# Mutations at the interface of an antibody Fv and a flavohemoprotein globin domain

## Starting interface

The starting design was an antibody Fv modelled against the globin domain of Bacillus subtilis flavohemoprotein. All structures and binding effects described here came from computation, not experiment.

Target: MLDNKTIEIIKSTVPVLQQHGETITGRFYDRMFQDHPELLNIFNQTNQKKKTQRTALANAVIAAAANIDQLGNIIPVVKQIGHKHRSIGIKPEHYPIVGKYLLIAIKDVLGDAATPDIMQAWEKAYGVIADAFIGIEK

Starting design: VH: QVQLVQSGAEVKKPGASVKVSCKAFGYTFTLHQMHWVRQAPGQGLEWVGWIVPNDGDARYAQKFQGRVTMTRDTSISTAYMELSRLRSDDTAVYYCARPNLSDGSLVLDYWGQGTMVTVSS VL: DIQMTQSPSSVSASVGDRVTIACQASQSIGSSVNWYQQRPGKAPQLLIYKASNLQSGVPSRFSGSGSGTDFTLTINSLQPEDFATYYCQQLNFLTATFGGGTKLEIK

Co-folded model of the target and the binder:
Amino acid sequence: MLDNKTIEIIKSTVPVLQQHGETITGRFYDRMFQDHPELLNIFNQTNQKKKTQRTALANAVIAAAANIDQLGNIIPVVKQIGHKHRSIGIKPEHYPIVGKYLLIAIKDVLGDAATPDIMQAWEKAYGVIADAFIGIEK
Amino acid sequence: QVQLVQSGAEVKKPGASVKVSCKAFGYTFTLHQMHWVRQAPGQGLEWVGWIVPNDGDARYAQKFQGRVTMTRDTSISTAYMELSRLRSDDTAVYYCARPNLSDGSLVLDYWGQGTMVTVSS
Amino acid sequence: DIQMTQSPSSVSASVGDRVTIACQASQSIGSSVNWYQQRPGKAPQLLIYKASNLQSGVPSRFSGSGSGTDFTLTINSLQPEDFATYYCQQLNFLTATFGGGTKLEIK
């Protein structure tokens, strides 16, 4: 469970991150695939039919963060997201990699507003969200 | 085209409450915090707090903790600030202001026209 | 909490003069300082953001500098319309703090 200070920080930043969702997802995927080209097949296979599938994971994390104080209330949605990730080949060991590049993309978008306290809060929140996804997929 | 339009001037007695509104136009209301800032006559700008319109979470300056409540109605893109147990030194112009991320830095880029609240016996 | 100390509190200057206004943060804030201009009876307007960037439409006679704790707003070749009060501000996702303001009187 996250403390109240962390929750406040996450919720204060969500509007800006939602506003810049396309930039976040673009930078996230570009950098992640540059360093981990082996993930391209997992994430790119959904792109063959609809290009919007590339944005789903990062947007799902930001949406989960918007409800971070009420994760129990969104359990059905978390279960569907975890099931969908498993069905396209995402495994528990991929979530630390996803987290690294998502946090880098968030920091890039927030720029100087990304204080150490902000980034520490997002690291903690991602850990909770990823654990929820991993637990469903096991 | 972004515009913040505030409610009209208020005259109140000490001990009363006042509720000021700020209606947003020209942008997606839920994608920005809303800040409140006040200015007593002849004085500087003083931050009161902010609200996140999506869920109504708010943070207040310590000076106003316990006397201020910020709310919103997302169906009409309107933010509210209520200040209770008014004192004569609460006489001020109250502004709403929208934060935005500009080149990696936060700014208050649009301000309402201000609402004069006068507290007199 | 971050405190913003602004000086001077007022200045009287003539058209064409150079005016400098200082702002000091109680702790390092990088370049996260904004400057606002407020004309009498009007809401503040953003003038400079991120210490040195001019907002669109702001005349080039305005400039900002500084980083860390010490910041400066400079008006070169003062004009009659520059009669206003100027505020520095720190703003992050959690809090905002304004300097005390500098009233600029043209004389």

H: and L: mark the binder's heavy and light chains, each numbered sequentially; unprefixed residues belong to the target.

The Fv spanned two target surfaces. Along the helical stretch from E8 to H20, H:R59 and H:D55 formed salt bridges with E8 and K11, respectively. H:W50 and H:Q33 met S12, H:L31 met Q19, and L:L94 rested against E8 and I9. At the loop from G111 to T115, H:G104 made backbone hydrogen bonds, H:L106 covered A113, and L:K50 paired with D112. Between these surfaces, H:L101 and L:F93 lay against a hydrophobic patch around V16.

## The Q19 edge and surrounding binder loops

H:L31G+H:D57V+L:V33L was about level with the starting design by the score and was not kept. Glycine in CDR-H1 retained the backbone hydrogen bond to Q19 but gave up leucine's packing, while H:H32 now lay against Q19. In CDR-H2, H:V57 packed against K11, which aspartate had only grazed. Neither residue at L:33 had a lasting target contact. Gains elsewhere, including H:L101 against H20, may have offset losses such as the L:K50 salt bridge.

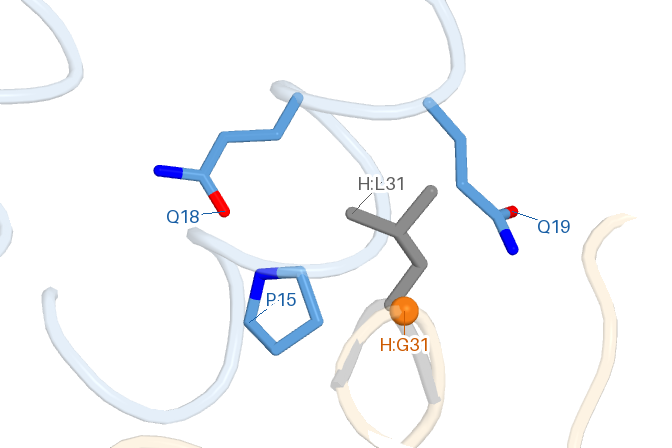
H:L31G is shown beside target P15, Q18 and Q19, with the old side chain gray, the new one orange and target residues blue. Each close-up shows one of several predicted models, with close polar atoms joined by dashes; only those that persist from model to model count as bonds in the text.

H:N54H+H:G104R+L:L94R was expected to be a far weaker binder than the starting design. H:N54 had skimmed Q18, H:G104 had bonded to the backbone of D112 and A113, and L:L94 had covered E8 and I9. The mutant could not be placed reliably. Long, charged arginines may have disrupted the close backbone approach or the nonpolar packing, but no single mutation could be blamed.

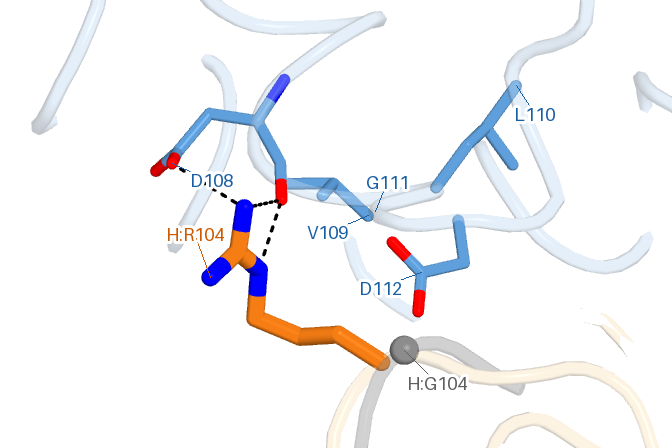
H:G104R is shown with target residues D108 through D112.

H:N100T, in CDR-H3, was far inferior by the score. Asparagine had made only marginal contact with Q19, yet the mutant had no dependable binding orientation. The contacts did not explain this; a branched threonine may have altered the loop's shape.

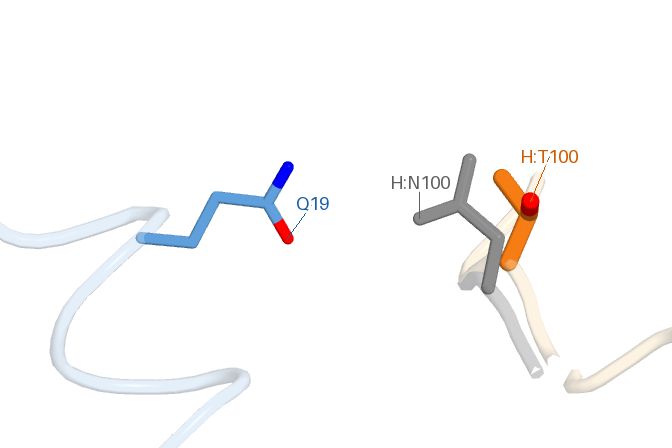
H:N100T is shown near target Q19.

H:L31G alone was expected to hurt greatly. It removed the side chain resting against Q19, and the complex became uncertain. Lost packing and added flexibility were plausible costs, for which the accompanying mutations in the first mutant had apparently compensated.

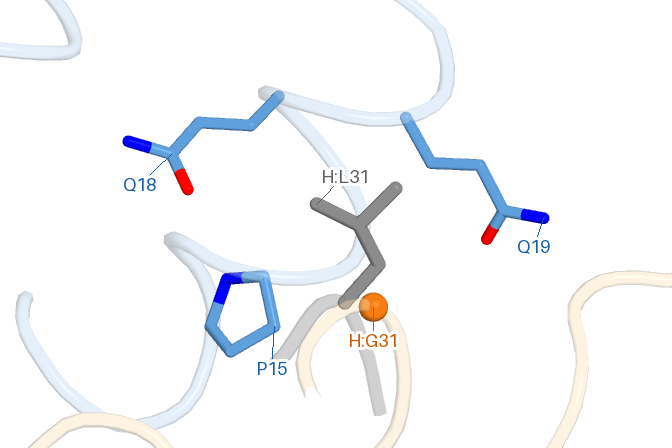
H:L31G is shown with target P15, Q18 and Q19.

With H:L31N, the Fv was expected to bind far more weakly than the starting design. An amide could in principle hydrogen-bond to Q19, but no convincing arrangement emerged. Polarity seemed a poor substitute for leucine's nonpolar surface.

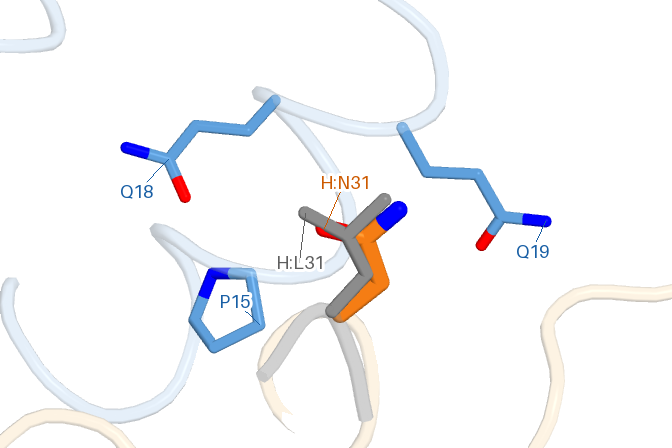
H:L31N is shown beside target P15, Q18 and Q19.

By the score, H:L31V was also far inferior. Valine preserved hydrophobicity, but the Fv's placement was unresolved. Together, the single mutants suggested that leucine's reach and shape against Q19 mattered in the starting background.

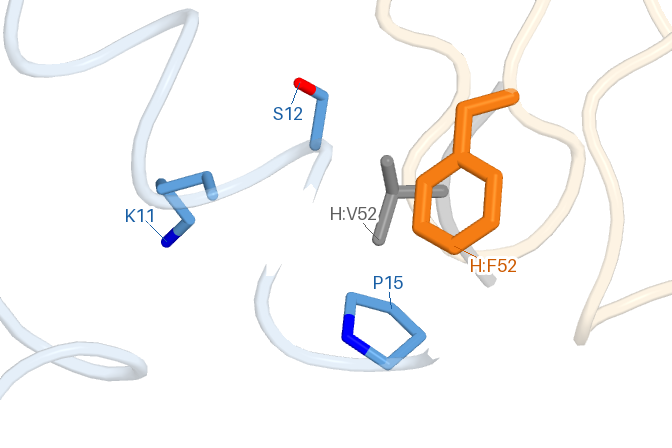
H:L31V is shown near target P15, Q18 and Q19.

## The helical face and hydrophobic patch

H:V52F was expected to hurt binding severely. This CDR-H2 valine had sat just within reach of K11, S12 and P15, whereas the mutant yielded no trustworthy complex. An aromatic ring probably needed more room than the helix allowed.

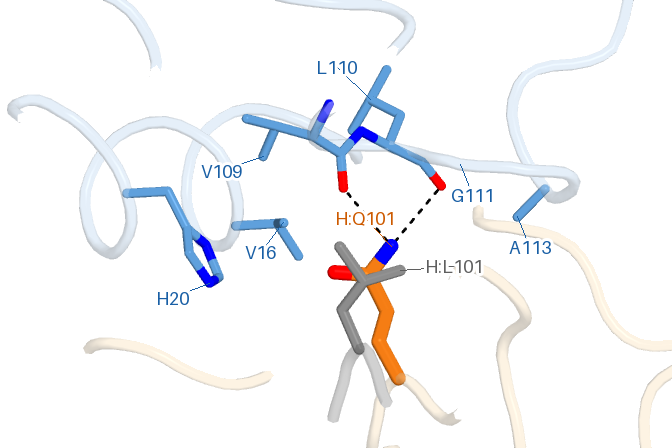
H:V52F is shown with target K11, S12 and P15.

H:L101Q gave a mutant far inferior to the starting design by the score. Leucine had reached from CDR-H3 onto V16 and V109; with glutamine, no reliable fit was found. Burying a polar amide against these nonpolar side chains was likely unfavorable.

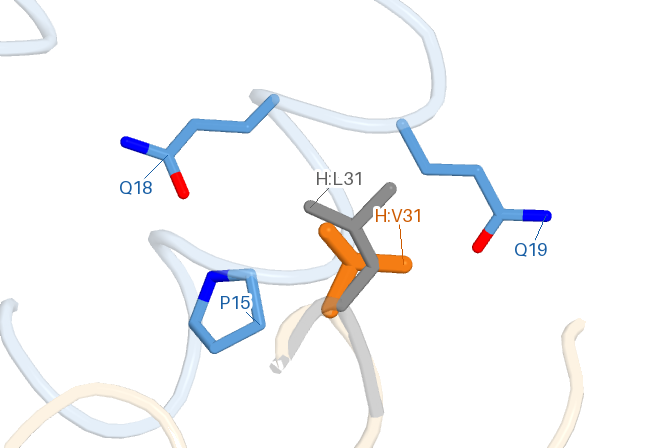
H:L101Q is shown with target residues including V16, H20, V109 and L110.

## CDR-H3 and neighbouring loops

H:L31G+H:D57V+H:S102R was superior by the score and became the running best. H:G31 kept only the backbone bond to Q19, H:V57 lightly brushed E8 and K11, and H:R102, like the serine before it, had no persistent target contact. H:W50 gained packing against E8, while L:K50 lost its salt bridge.

These contacts did not clearly explain the gain. Removing an aspartate and adding an arginine may have suited a site bearing acidic E8, D108 and D112. Both mutants that tolerated H:L31G contained H:D57V, suggesting compensation, although H:D57V was never tested alone.

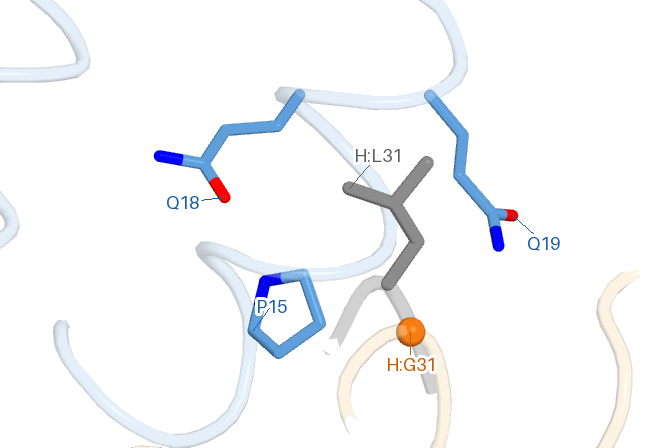
H:L31G is shown alongside target P15, Q18 and Q19.

Added to that design, H:L106F+H:V107Y+L:A96S was expected to help and was carried forward. H:F106 covered A113 as leucine had, now with a broader aromatic surface. Neither H:107 nor L:96 engaged the target consistently before or after. In CDR-H2, H:V52 and H:V57 settled against S12, and H:N54 against P15. The H:G31 bond to Q19, H:W50 packing against E8 and H:D55 salt bridge to K11 were lost. The mutations may have jointly reseated the Fv on the helix.

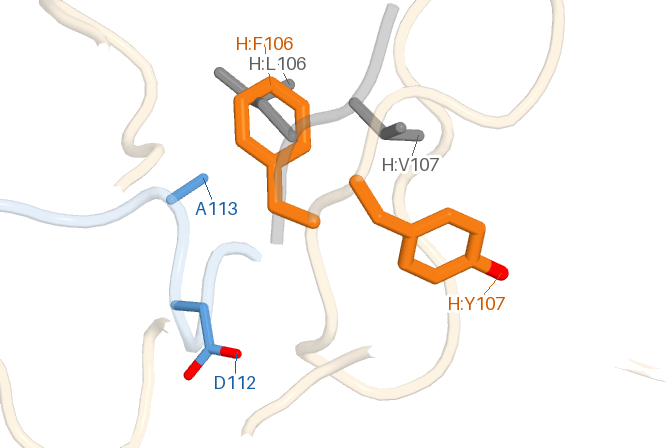
H:L106F+H:V107Y is shown with target D112 and A113.

H:D103R was expected to make a stronger binder, and this mutant became the running best. Neither side chain held a target contact, but H:F106 now also lay against D112. Reversing the charge in CDR-H3 may have eased longer-range repulsion from the acidic surface around D112.

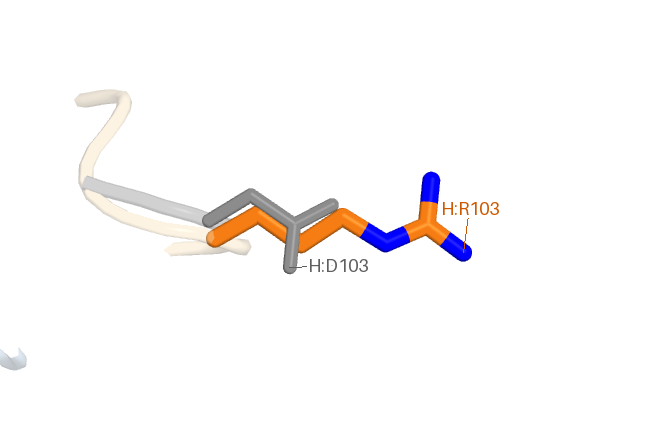
H:D103R is shown with no target residue close enough to be drawn.

## Contacts at S12, Q19 and the D112 loop

Against the running best, H:G31R+H:V52N+L:Q55A was far inferior by the score. In that parent, H:G31 again had its backbone bond to Q19, H:V52 lay against S12, and L:Q55 had no stable target contact. The mutant's position was uncertain. Bulk beside Q19 or polarity against S12 could have been responsible, but their effects were not separated.

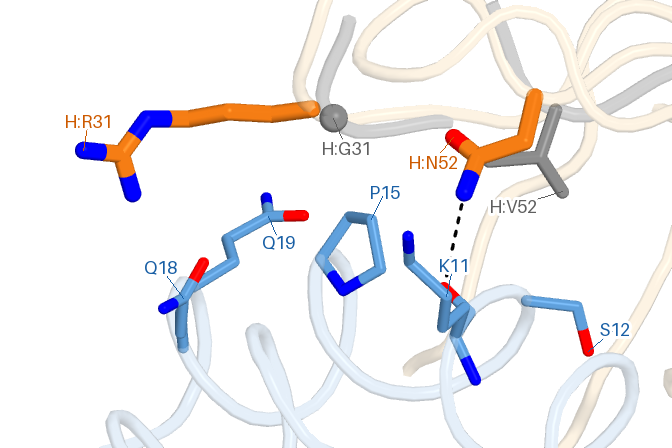
H:V52N+H:G31R is shown with target K11, S12, P15, Q18 and Q19.

H:G31P+H:F106I+L:S32L was expected to weaken binding sharply. Previously, H:G31 had bonded to Q19, H:F106 had covered D112 and A113, and L:S32 in CDR-L1 had hydrogen-bonded to D112. No credible complex remained. Proline's backbone restriction, loss of the aromatic ring and loss of the serine hydroxyl were all possible causes.

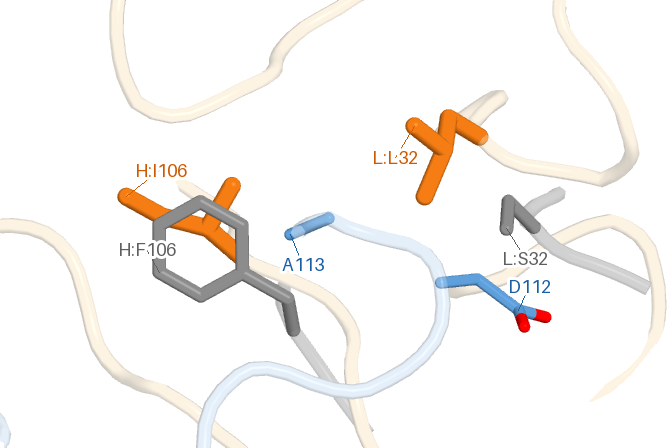
L:S32L+H:F106I is shown beside target D112 and A113.

L:K50R+L:N92F+L:F93Y was expected to hurt substantially. L:K50 had regained its D112 salt bridge in the running best, while L:N92 in CDR-L3 met A113 and T115. L:F93 had nestled among S12, T13, V16, A113 and I118. The mutant's modelled placement was unreliable. A hydroxyl in that largely nonpolar pocket, an extra ring beside it or altered salt-bridge geometry might each have contributed.

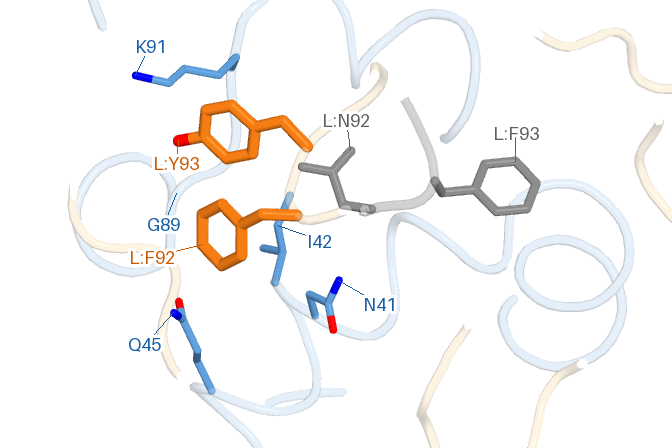
L:F93Y+L:N92F is shown with the old binder overlaid on the new pose, near target N41, I42, Q45, G89 and K91.

H:G104Q proved far inferior to the running best by the score. Glycine's backbone bond to D112 gave way to a glutamine hydrogen bond to the D108 backbone and packing against D108 and G111. Contacts appeared elsewhere, including H:H32 with Q19 and H:Q33 with S12. However, H:V52 shifted from S12 to P15, H:V57 left S12, and H:N54 left P15. Accommodating a side chain here apparently displaced CDR-H2, at a cost the new contacts did not repay.

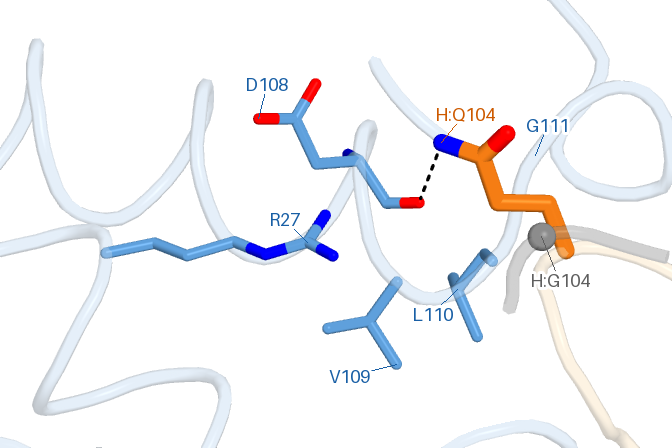
H:G104Q is shown with target R27 and D108 through G111.

## The complete interface

The best design overall carried H:L31G+H:D57V+H:S102R+H:D103R+H:L106F+H:V107Y+L:A96S. Its interface was modelled with confidence, and it was expected to be a far stronger binder than the starting design.

Final design: VH: QVQLVQSGAEVKKPGASVKVSCKAFGYTFTGHQMHWVRQAPGQGLEWVGWIVPNDGVARYAQKFQGRVTMTRDTSISTAYMELSRLRSDDTAVYYCARPNLRRGSFYLDYWGQGTMVTVSS VL: DIQMTQSPSSVSASVGDRVTIACQASQSIGSSVNWYQQRPGKAPQLLIYKASNLQSGVPSRFSGSGSGTDFTLTINSLQPEDFATYYCQQLNFLTSTFGGGTKLEIK

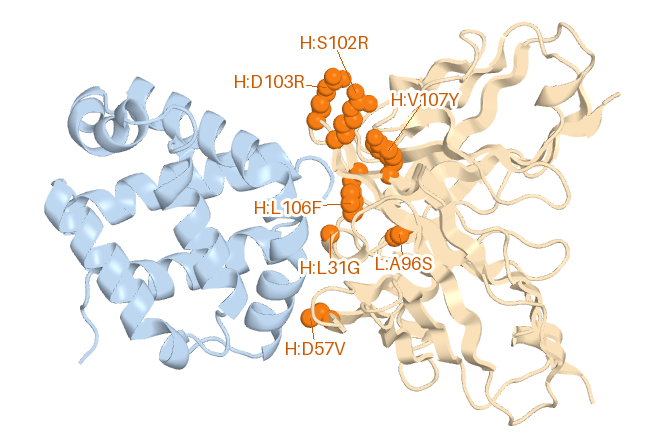
The whole final complex is shown with the target pale blue, the binder pale orange and side chains that differ from the start as orange spheres.

The predictions favored a hydrophobic centre, with leucine at H:101 and phenylalanine at L:93 around V16. Along the helix, they favored H:W50 and compact valines at H:52 and H:57 against S12. The D112 loop was best met by glycine at H:104 for backbone pairing, an aromatic ring at H:106, and polar partners at L:S32 and L:K50, although only the glycine was tested in isolation. A more positive CDR-H3 was also preferred, most clearly at H:103, even without direct contact.

The predictions disfavored a bulky ring at H:52, glutamine at H:101 or H:104, and threonine at H:100. At H:31, they supported leucine in the starting background and accepted glycine only alongside other mutations that included H:D57V.